A phenylalanine sits on a strand of this target, beside helices that carry methionines and other nonpolar side chains. The protein is an Asp23/Gls24 family envelope stress response protein from an unclassified Veillonella, possibly a single domain of it.

Target sequence: MEDNRFFEGLIQFDHSVYEMIATMTALETKGVAGMSTTFGDTVSSLFGRKNAMEGVKVQVLEDGSLQVALHIAVYYGYRVPDIALRLQERVKSALVSMADATVNSVDIYVQDIIFESTIS

Starting 74-residue minibinder: SDDKKVKKLAFEEDEDGNIIASIYVNGKLKKKAPITQIPAQLDALRELGVDDKQIKMLSKLFTPVLKFQEKRKQ

Here is the predicted structure of the unmutated complex.
Amino acid sequence: MEDNRFFEGLIQFDHSVYEMIATMTALETKGVAGMSTTFGDTVSSLFGRKNAMEGVKVQVLEDGSLQVALHIAVYYGYRVPDIALRLQERVKSALVSMADATVNSVDIYVQDIIFESTIS
Amino acid sequence: SDDKKVKKLAFEEDEDGNIIASIYVNGKLKKKAPITQIPAQLDALRELGVDDKQIKMLSKLFTPVLKFQEKRKQ
């Protein structure tokens, strides 16, 4: 029996569900300026042609657990290791609580530093 | 004997940036609606045979996502 067998009356989540959870969690984490796409853009919105979900990759491993990679930009003045640790904790917790997922890893890739404040 | 039904939930964005939930059964799209229609989404899932335990779990998913969308549109 494969690990991805689904029970009757149960619903399977597409990768986009996990990507949404990870993206929203990252964008609400202090110090994260936005998601960085594979093409190098920094995006903090789920809307439009370049959305923040492009900065998240989720793979379902053979044992059914999730491997999550987040590509982010951080604001200057925040300590990257602290942001990364908090993201790993929050994303794992969110995936467990919101989607009943098992998380193998959450890898954080900081691809840009934003020097201009968007103070509102 | 029971037919094994694969029920899949997916999230996507429309052109206006609204988060859209799509529900597939055996690869066929059965329901597509904005997440702002959480009751309609849950009713659709119940009609597709998702039990009440899963409906409650999905409510835990949809509520934070809706709140996030509302916050980002402010």

The binder's first strand paired through backbone hydrogen bonds with target Q12 and D14, which flank that phenylalanine, F13. Its second helix lay against target V17, I21, M24, L27 and M98. Each mutant was made from the template, the best design up to that point, and compared with it. All structures and changes in binding described here were computed, and none was measured.

## Mutant 1: K7→I + K8→T + K53→E

Binder K7 touched target I11 and paired with Q12, K8 formed a salt bridge with D14, and K53 had no lasting contact. The mutant ranked worse. I7 kept the old contacts, while T8 traded the salt bridge for a hydrogen bond to target Q12. Binder V65 also left target M20, and either loss may have contributed.

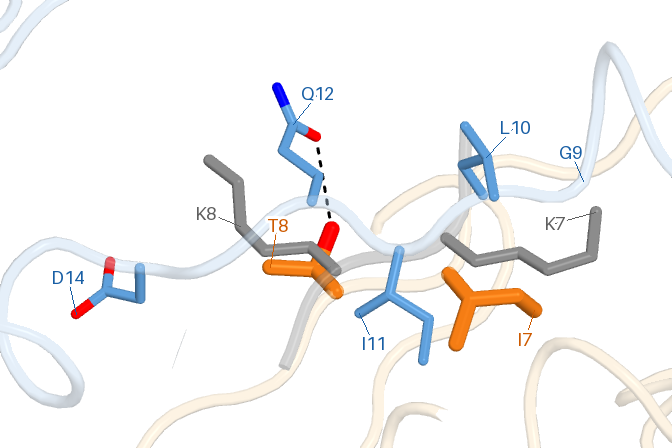
K7→I and K8→T near target I11, Q12 and D14, with old side chains gray, new ones orange and target residues blue. In every panel, a dashed line is a polar contact in that particular model; the text follows the consensus of the predictions, so the two can differ.

## Mutant 2: L9→F + N18→D + Q54→E

Binder L9 paired with target Q12 and D14 and rested on F13. N18 grazed target F47, and Q54 grazed G9 and I11. These mutations were predicted to be neutral. In a shifted pose, F9 added target I11 and V17, E54 hydrogen-bonded to the I11 backbone, and D18 made no contact. Binder V65 lost target M20, perhaps offsetting the gains.

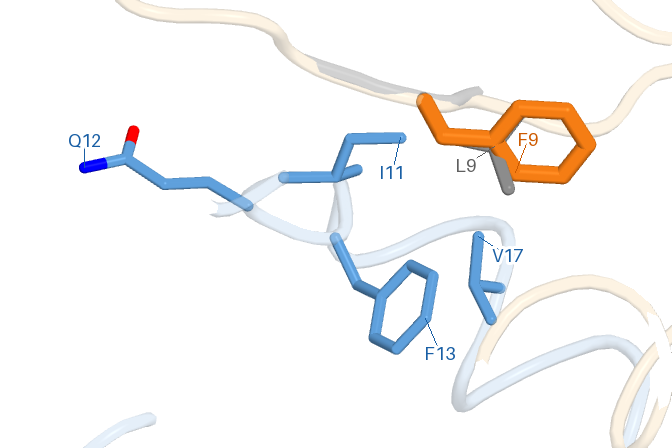
L9→F beside target I11, F13 and V17.

## Mutant 3: K7→L + L45→F + L61→R

Binder K7 lay along target I11 and Q12, L45 was off the interface, and L61 nestled among F13, V17, I21 and M98. Binding was predicted to be severely impaired, and no reliable complex emerged. Burying arginine's charge in that nonpolar pocket is a plausible cause.

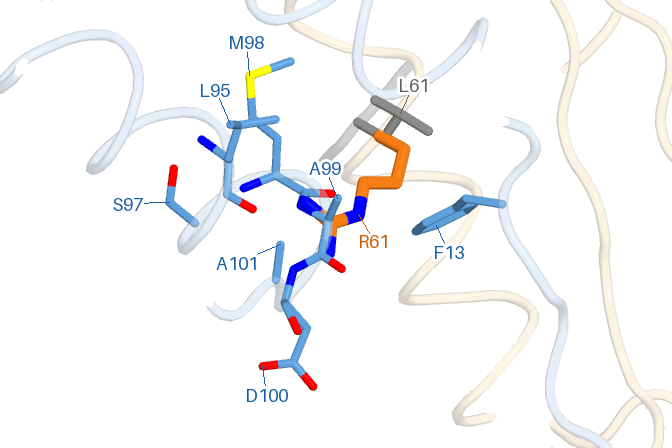
L61→R, overlaid on the template pose, near target F13, S97 and M98.

## Mutant 4: L9→Q + V50→I + L61→M

Binder L9 and L61 both leaned on target F13, whereas V50 lay in a loop without steady contact. This mutant ranked far worse, with its placement uncertain. A polar glutamine and a more flexible methionine may together have loosened the cover over F13.

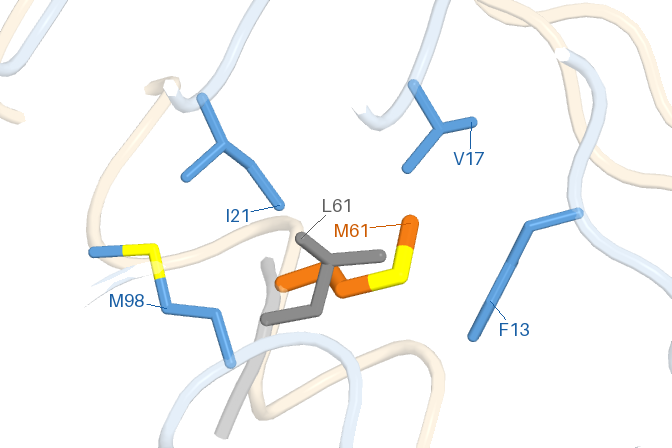
L61→M with target F13, V17, I21 and M98.

## Mutant 5: K7→I + Q54→N + L58→F

Binder K7 rested on target I11, which Q54 and L58 only brushed. The combination was predicted to improve binding and became the template. The pose shifted: F58 covered target I11 and F13, N54 met I11, and I7 reached F7. Strand pairing extended to target L10 through binder K5 and I7, while binder D51 gained F7 and V65 gained M24.

Longer pairing and fuller nonpolar packing probably helped. K7→I had also appeared in the poorer first mutant, so it cannot take the credit alone.

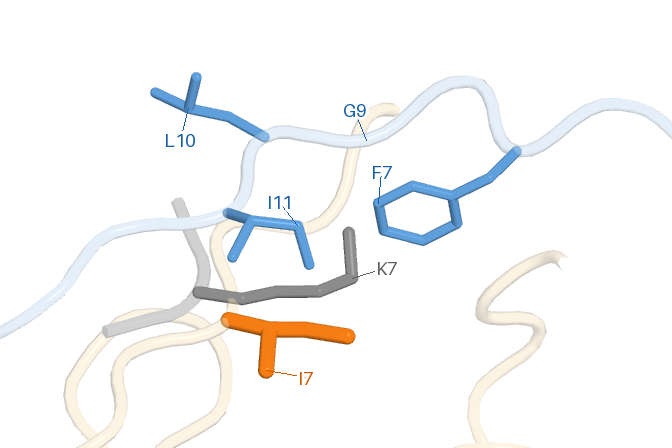
K7→I near target F7, L10 and I11.

## Mutant 6: K8→V + L48→A + F68→R

Binder K8 touched target Q12 and bridged to D14, L48 skimmed F7, and F68 spread over M24, L27, E28 and L46. The change was predicted to be strongly deleterious. V8 kept only faint contact and A48 none. R68 retained target M24 and formed a salt bridge with E28, which apparently could not make up for the lost packing.

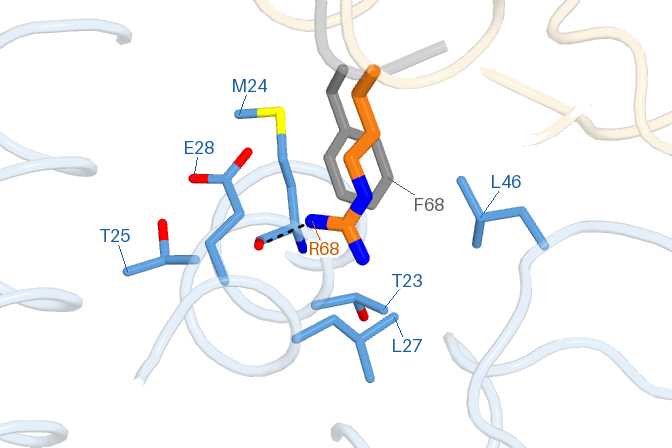
F68→R among target M24, L27, E28 and L46.

## Mutant 7: L9→Y + V65→I + R72→Y

Binder L9 now touched target F13 and V17, V65 sat on M20 and M24, and R72 hydrogen-bonded to the S44 backbone. The mutant fell far below the template in rank. Y9 lost target V17, I65 moved to M98, and Y72 moved to L27. Phenylalanine had been tolerated at position 9 in the earlier template, so tyrosine's hydroxyl or the altered helix contacts are likelier culprits than the ring itself.

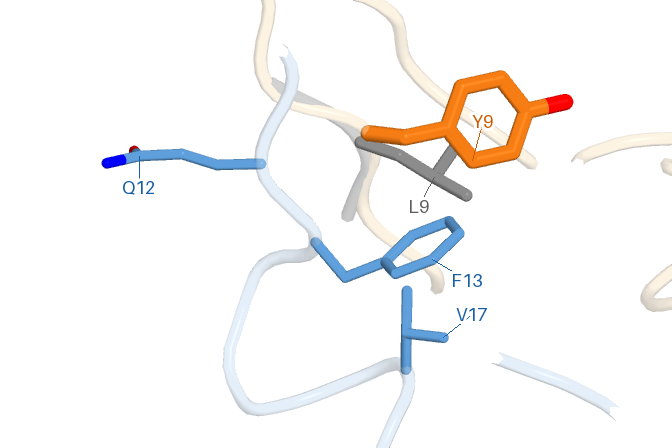
L9→Y beside target Q12, F13 and V17.

## Mutant 8: F58→W + L61→F + R72→L

Binder F58 and L61 shared target F13, and R72 held the S44 backbone. These mutations were predicted to impair binding greatly. W58 kept target I11 and F13, but F61 lost I21 and L72 had no steady partner. Enlarging neighboring side chains together may have crowded the pocket.

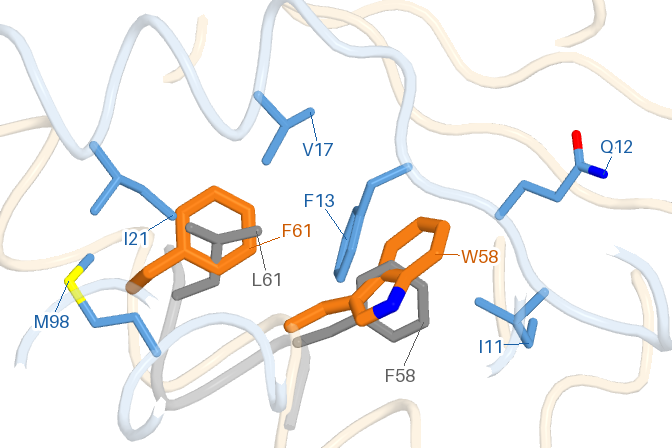
L61→F and F58→W around target I11, F13, I21 and M98.

## Mutant 9: A10→R + F11→S + R72→H

Binder A10 touched target D14, F11 lay on V17 and M20, and R72 bonded to S44. The result ranked much worse. R10 stayed against target D14 without a salt bridge, and H72 met F47. S11 added a hydrogen bond to target S16 but lost V17, suggesting that a small polar group poorly replaces the ring.

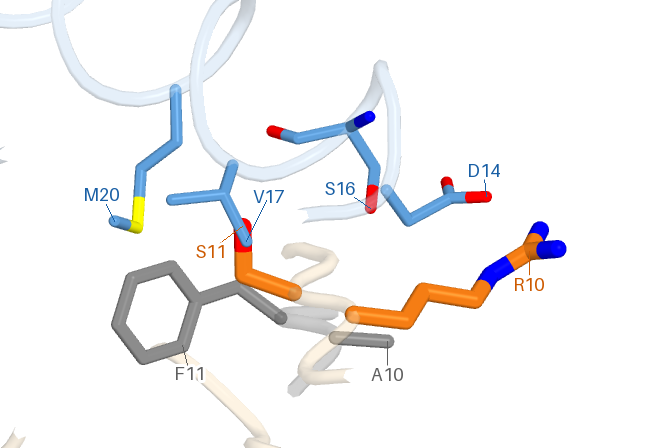
F11→S and A10→R near target D14, S16, V17 and M20.

## Mutant 10: V6→F + A10→V + F11→D

All of these lay on the binder's first strand: V6 against target L10 and Q12, A10 against D14, and F11 against V17 and M20. A large loss of binding was predicted, without a trustworthy pose. Aspartate probably suited that greasy patch badly, though the bulkier F6 may also have mattered.

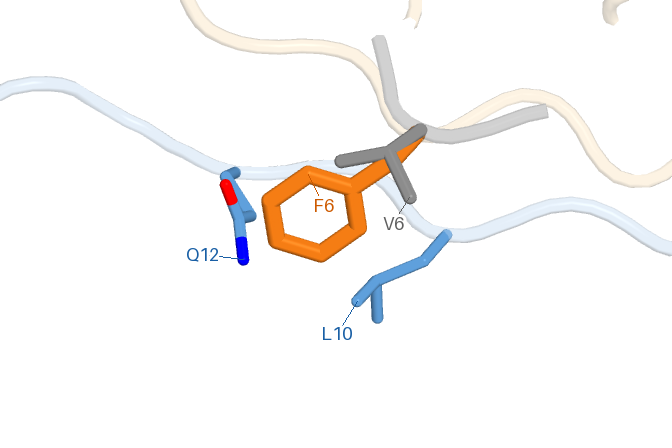
V6→F, overlaid on the template pose, beside target L10 and Q12.

## Mutant 11: M57→T + L61→F + V65→T

Binder M57 and L61 touched target F13, and V65 touched M20 and M24. The set was predicted to be highly deleterious and could not be placed with confidence. Threonine adds polarity and is a weak helix former, so it may have harmed both the helix and its nonpolar face.

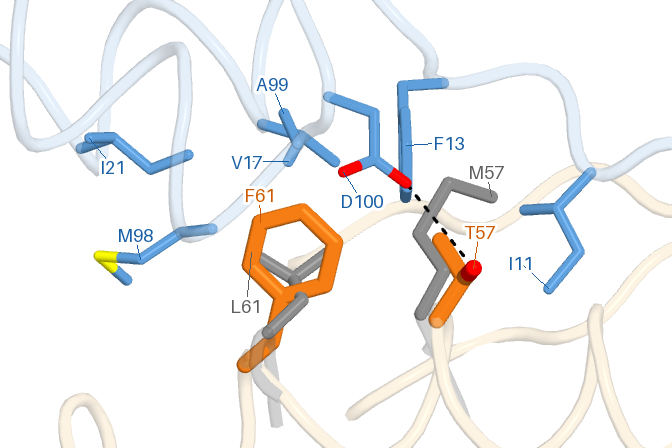
L61→F and M57→T near target F13, I21 and M98.

## Mutant 12: I19→V + L61→K + R72→I

Binder I19 rested on target M20 and L46, L61 occupied the pocket beside F13, and R72 reached S44. This design ranked far worse and yielded no dependable complex. As with arginine, a charge at position 61 was the likeliest problem.

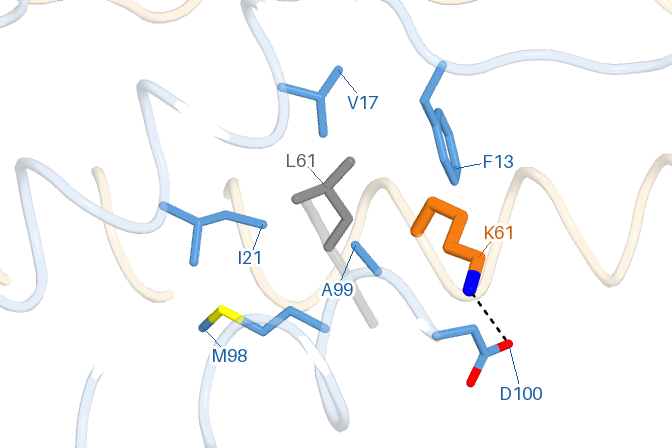
L61→K facing target F13, V17, I21 and M98.

## Mutant 13: K8→R + I19→K + L48→F

Binder K8 bridged to target D14, I19 covered M20 and L46, and L48 grazed F7. Predicted binding was heavily impaired. R8 preserved the salt bridge, F48 found no partner, and K19 lay on target M20 and F47, where its charge was probably unwelcome. Binder K5 also lost its pairing with target L10.

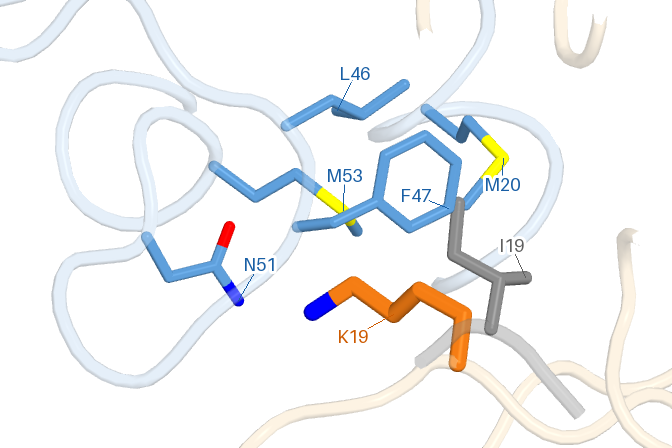
I19→K near target M20, L46 and F47, with the old binder overlaid on the new pose.

## Mutant 14: A10→K + E12→I + P64→L

Binder A10 touched target D14, P64 touched M98, and E12 had no regular partner. The ranking was essentially unchanged. Each replacement kept the same relationship to the target, although binder L61 lost V17. These positions seemed to have room for different side chains.

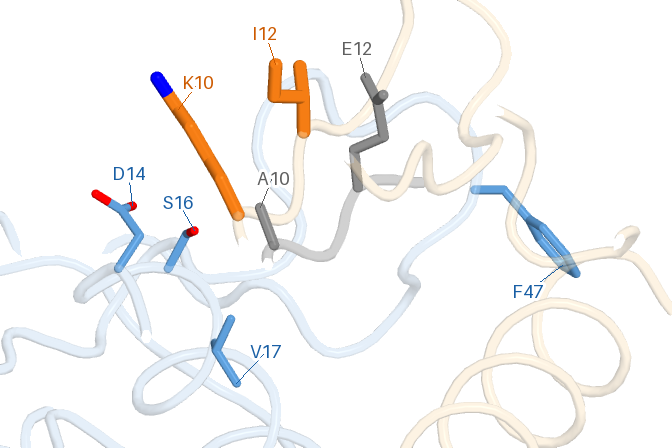
A10→K and E12→I near target D14, S16 and V17.

## Mutant 15: I19→W + K60→S + L61→M

Binder I19 met target M20 and L46, K60 brushed S97 and M98, and L61 filled its pocket. The mutations were predicted to be very deleterious. W19 exchanged target L46 for M24, S60 made no contact, and M61 lost I21 and M98. Both large replacements were hydrophobic, which suggests that shape mattered too.

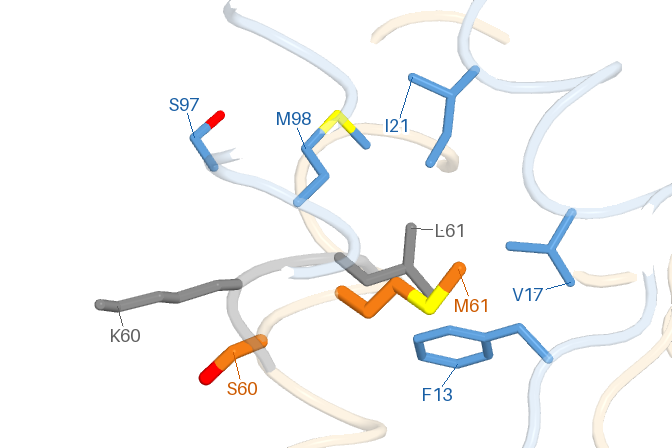
L61→M and K60→S near target F13, I21, S97 and M98.

## Mutant 16: V25→D + P64→A + K67→A

Of these binder residues, only P64 steadily touched the target, at M98. The mutant ranked better and was carried forward as the template. A64 merely skimmed target M24 and M98, and D25 and A67 stayed clear. Binder E13 gained target N51 and A52, including a hydrogen bond to the A52 backbone, while L61 kept only I21.

Alanine favors a helix far more than proline does, so the binder may have settled differently. The contacts alone do not explain the gain.

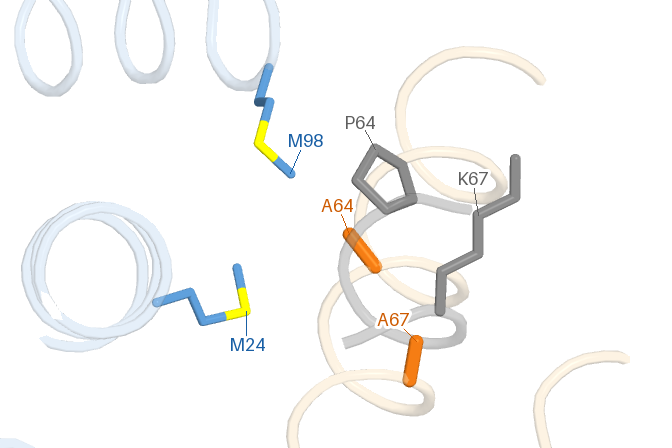
P64→A and K67→A near target M24 and M98.

## Mutant 17: D2→P + K8→T + R72→M

Binder D2 was free of the target, K8 bridged to D14, and R72 now lay on A52. The predicted effect was neutral. P2 stayed free, T8 touched only target Q12, and M72 grazed S44 and F47. Binder E13 lost its loop contacts, while M57 and L61 gained target M98. The salt bridge thus appeared dispensable here, which argues against blaming K8→T alone for the first mutant.

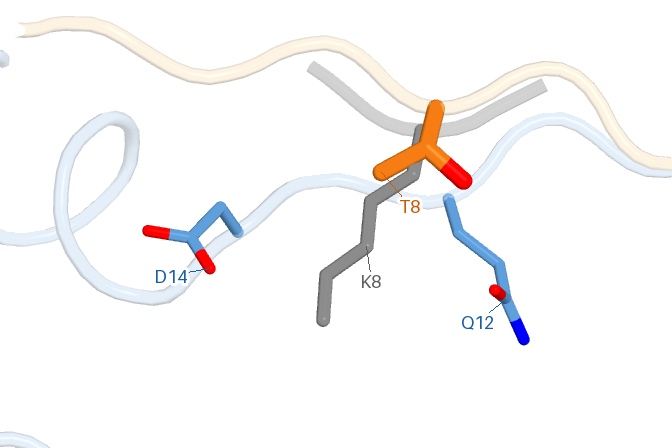
K8→T beside target Q12 and D14.

## Mutant 18: K5→Y + F58→I + A64→M

Binder K5 paired with target L10, F58 covered I11 and F13, and A64 skimmed M24 and M98. The changes were predicted to impair binding. Y5 and I58 kept their partners and M64 pressed on M98, but binder I7 lost target F7, K8 lost Q12, and E13 no longer packed against A52. The smaller isoleucine may have supported the strand less well than phenylalanine.

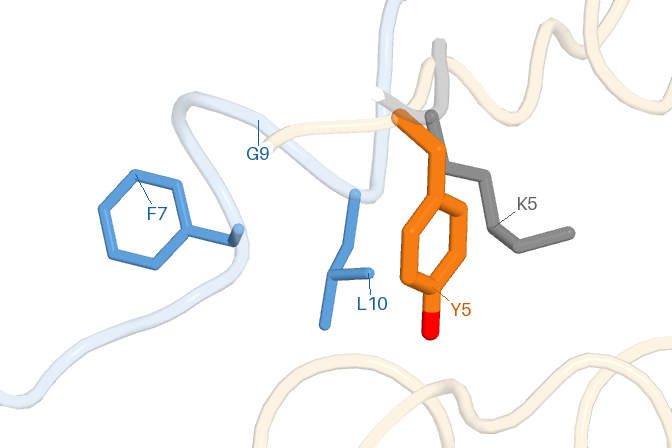
K5→Y near target F7, G9 and L10.

## What the target wants

Mutant 16 was the best design overall, carrying K7→I + V25→D + Q54→N + L58→F + P64→A + K67→A. It ranked far better than the start, and its interface was modelled with confidence.

Final sequence: SDDKKVIKLAFEEDEDGNIIASIYDNGKLKKKAPITQIPAQLDALRELGVDDKNIKMFSKLFTAVLAFQEKRKQ

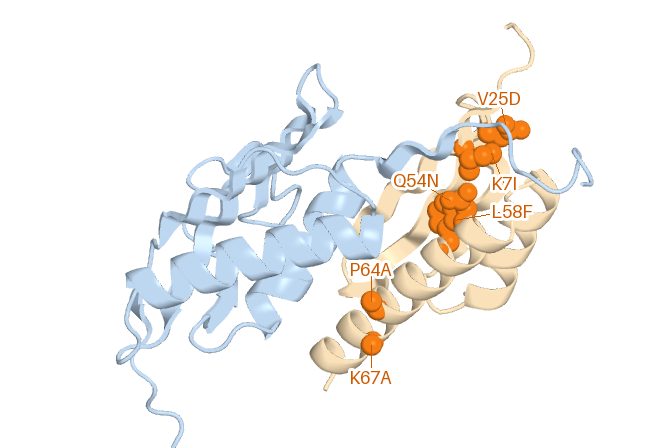
The final complex, with the target pale blue, the binder pale orange and side chains that differ from the start as orange spheres.

Because mutations always came in groups, preferences at single positions remain inferences. The predictions favored a binder strand, from K5 to F11, hydrogen-bonded along target L10 to S16. Nonpolar side chains flanked that pairing: I7 on target F7, L9 on F13 and V17, and F11 on V17 and M20. Phenylalanine was also tolerated at position 9, and positions 8 and 10 accepted some variation.

On the rest of the binder, the predictions favored well-fitted hydrophobic residues: M57 and F58 over target F13, L61 against I21, I19 on M20, and V65 and F68 across M20 and M24. The best design also had alanine at helix position 64, with E13 reaching the target loop at A52.

The predictions argued against charge at binder positions 19, 61 and 68, and against small polar or acidic residues at 11. Extra bulk was no safe choice either: every mutant that replaced L61 or I19 ranked far worse, and neither tryptophan nor isoleucine at 58 appeared in a design that matched its template.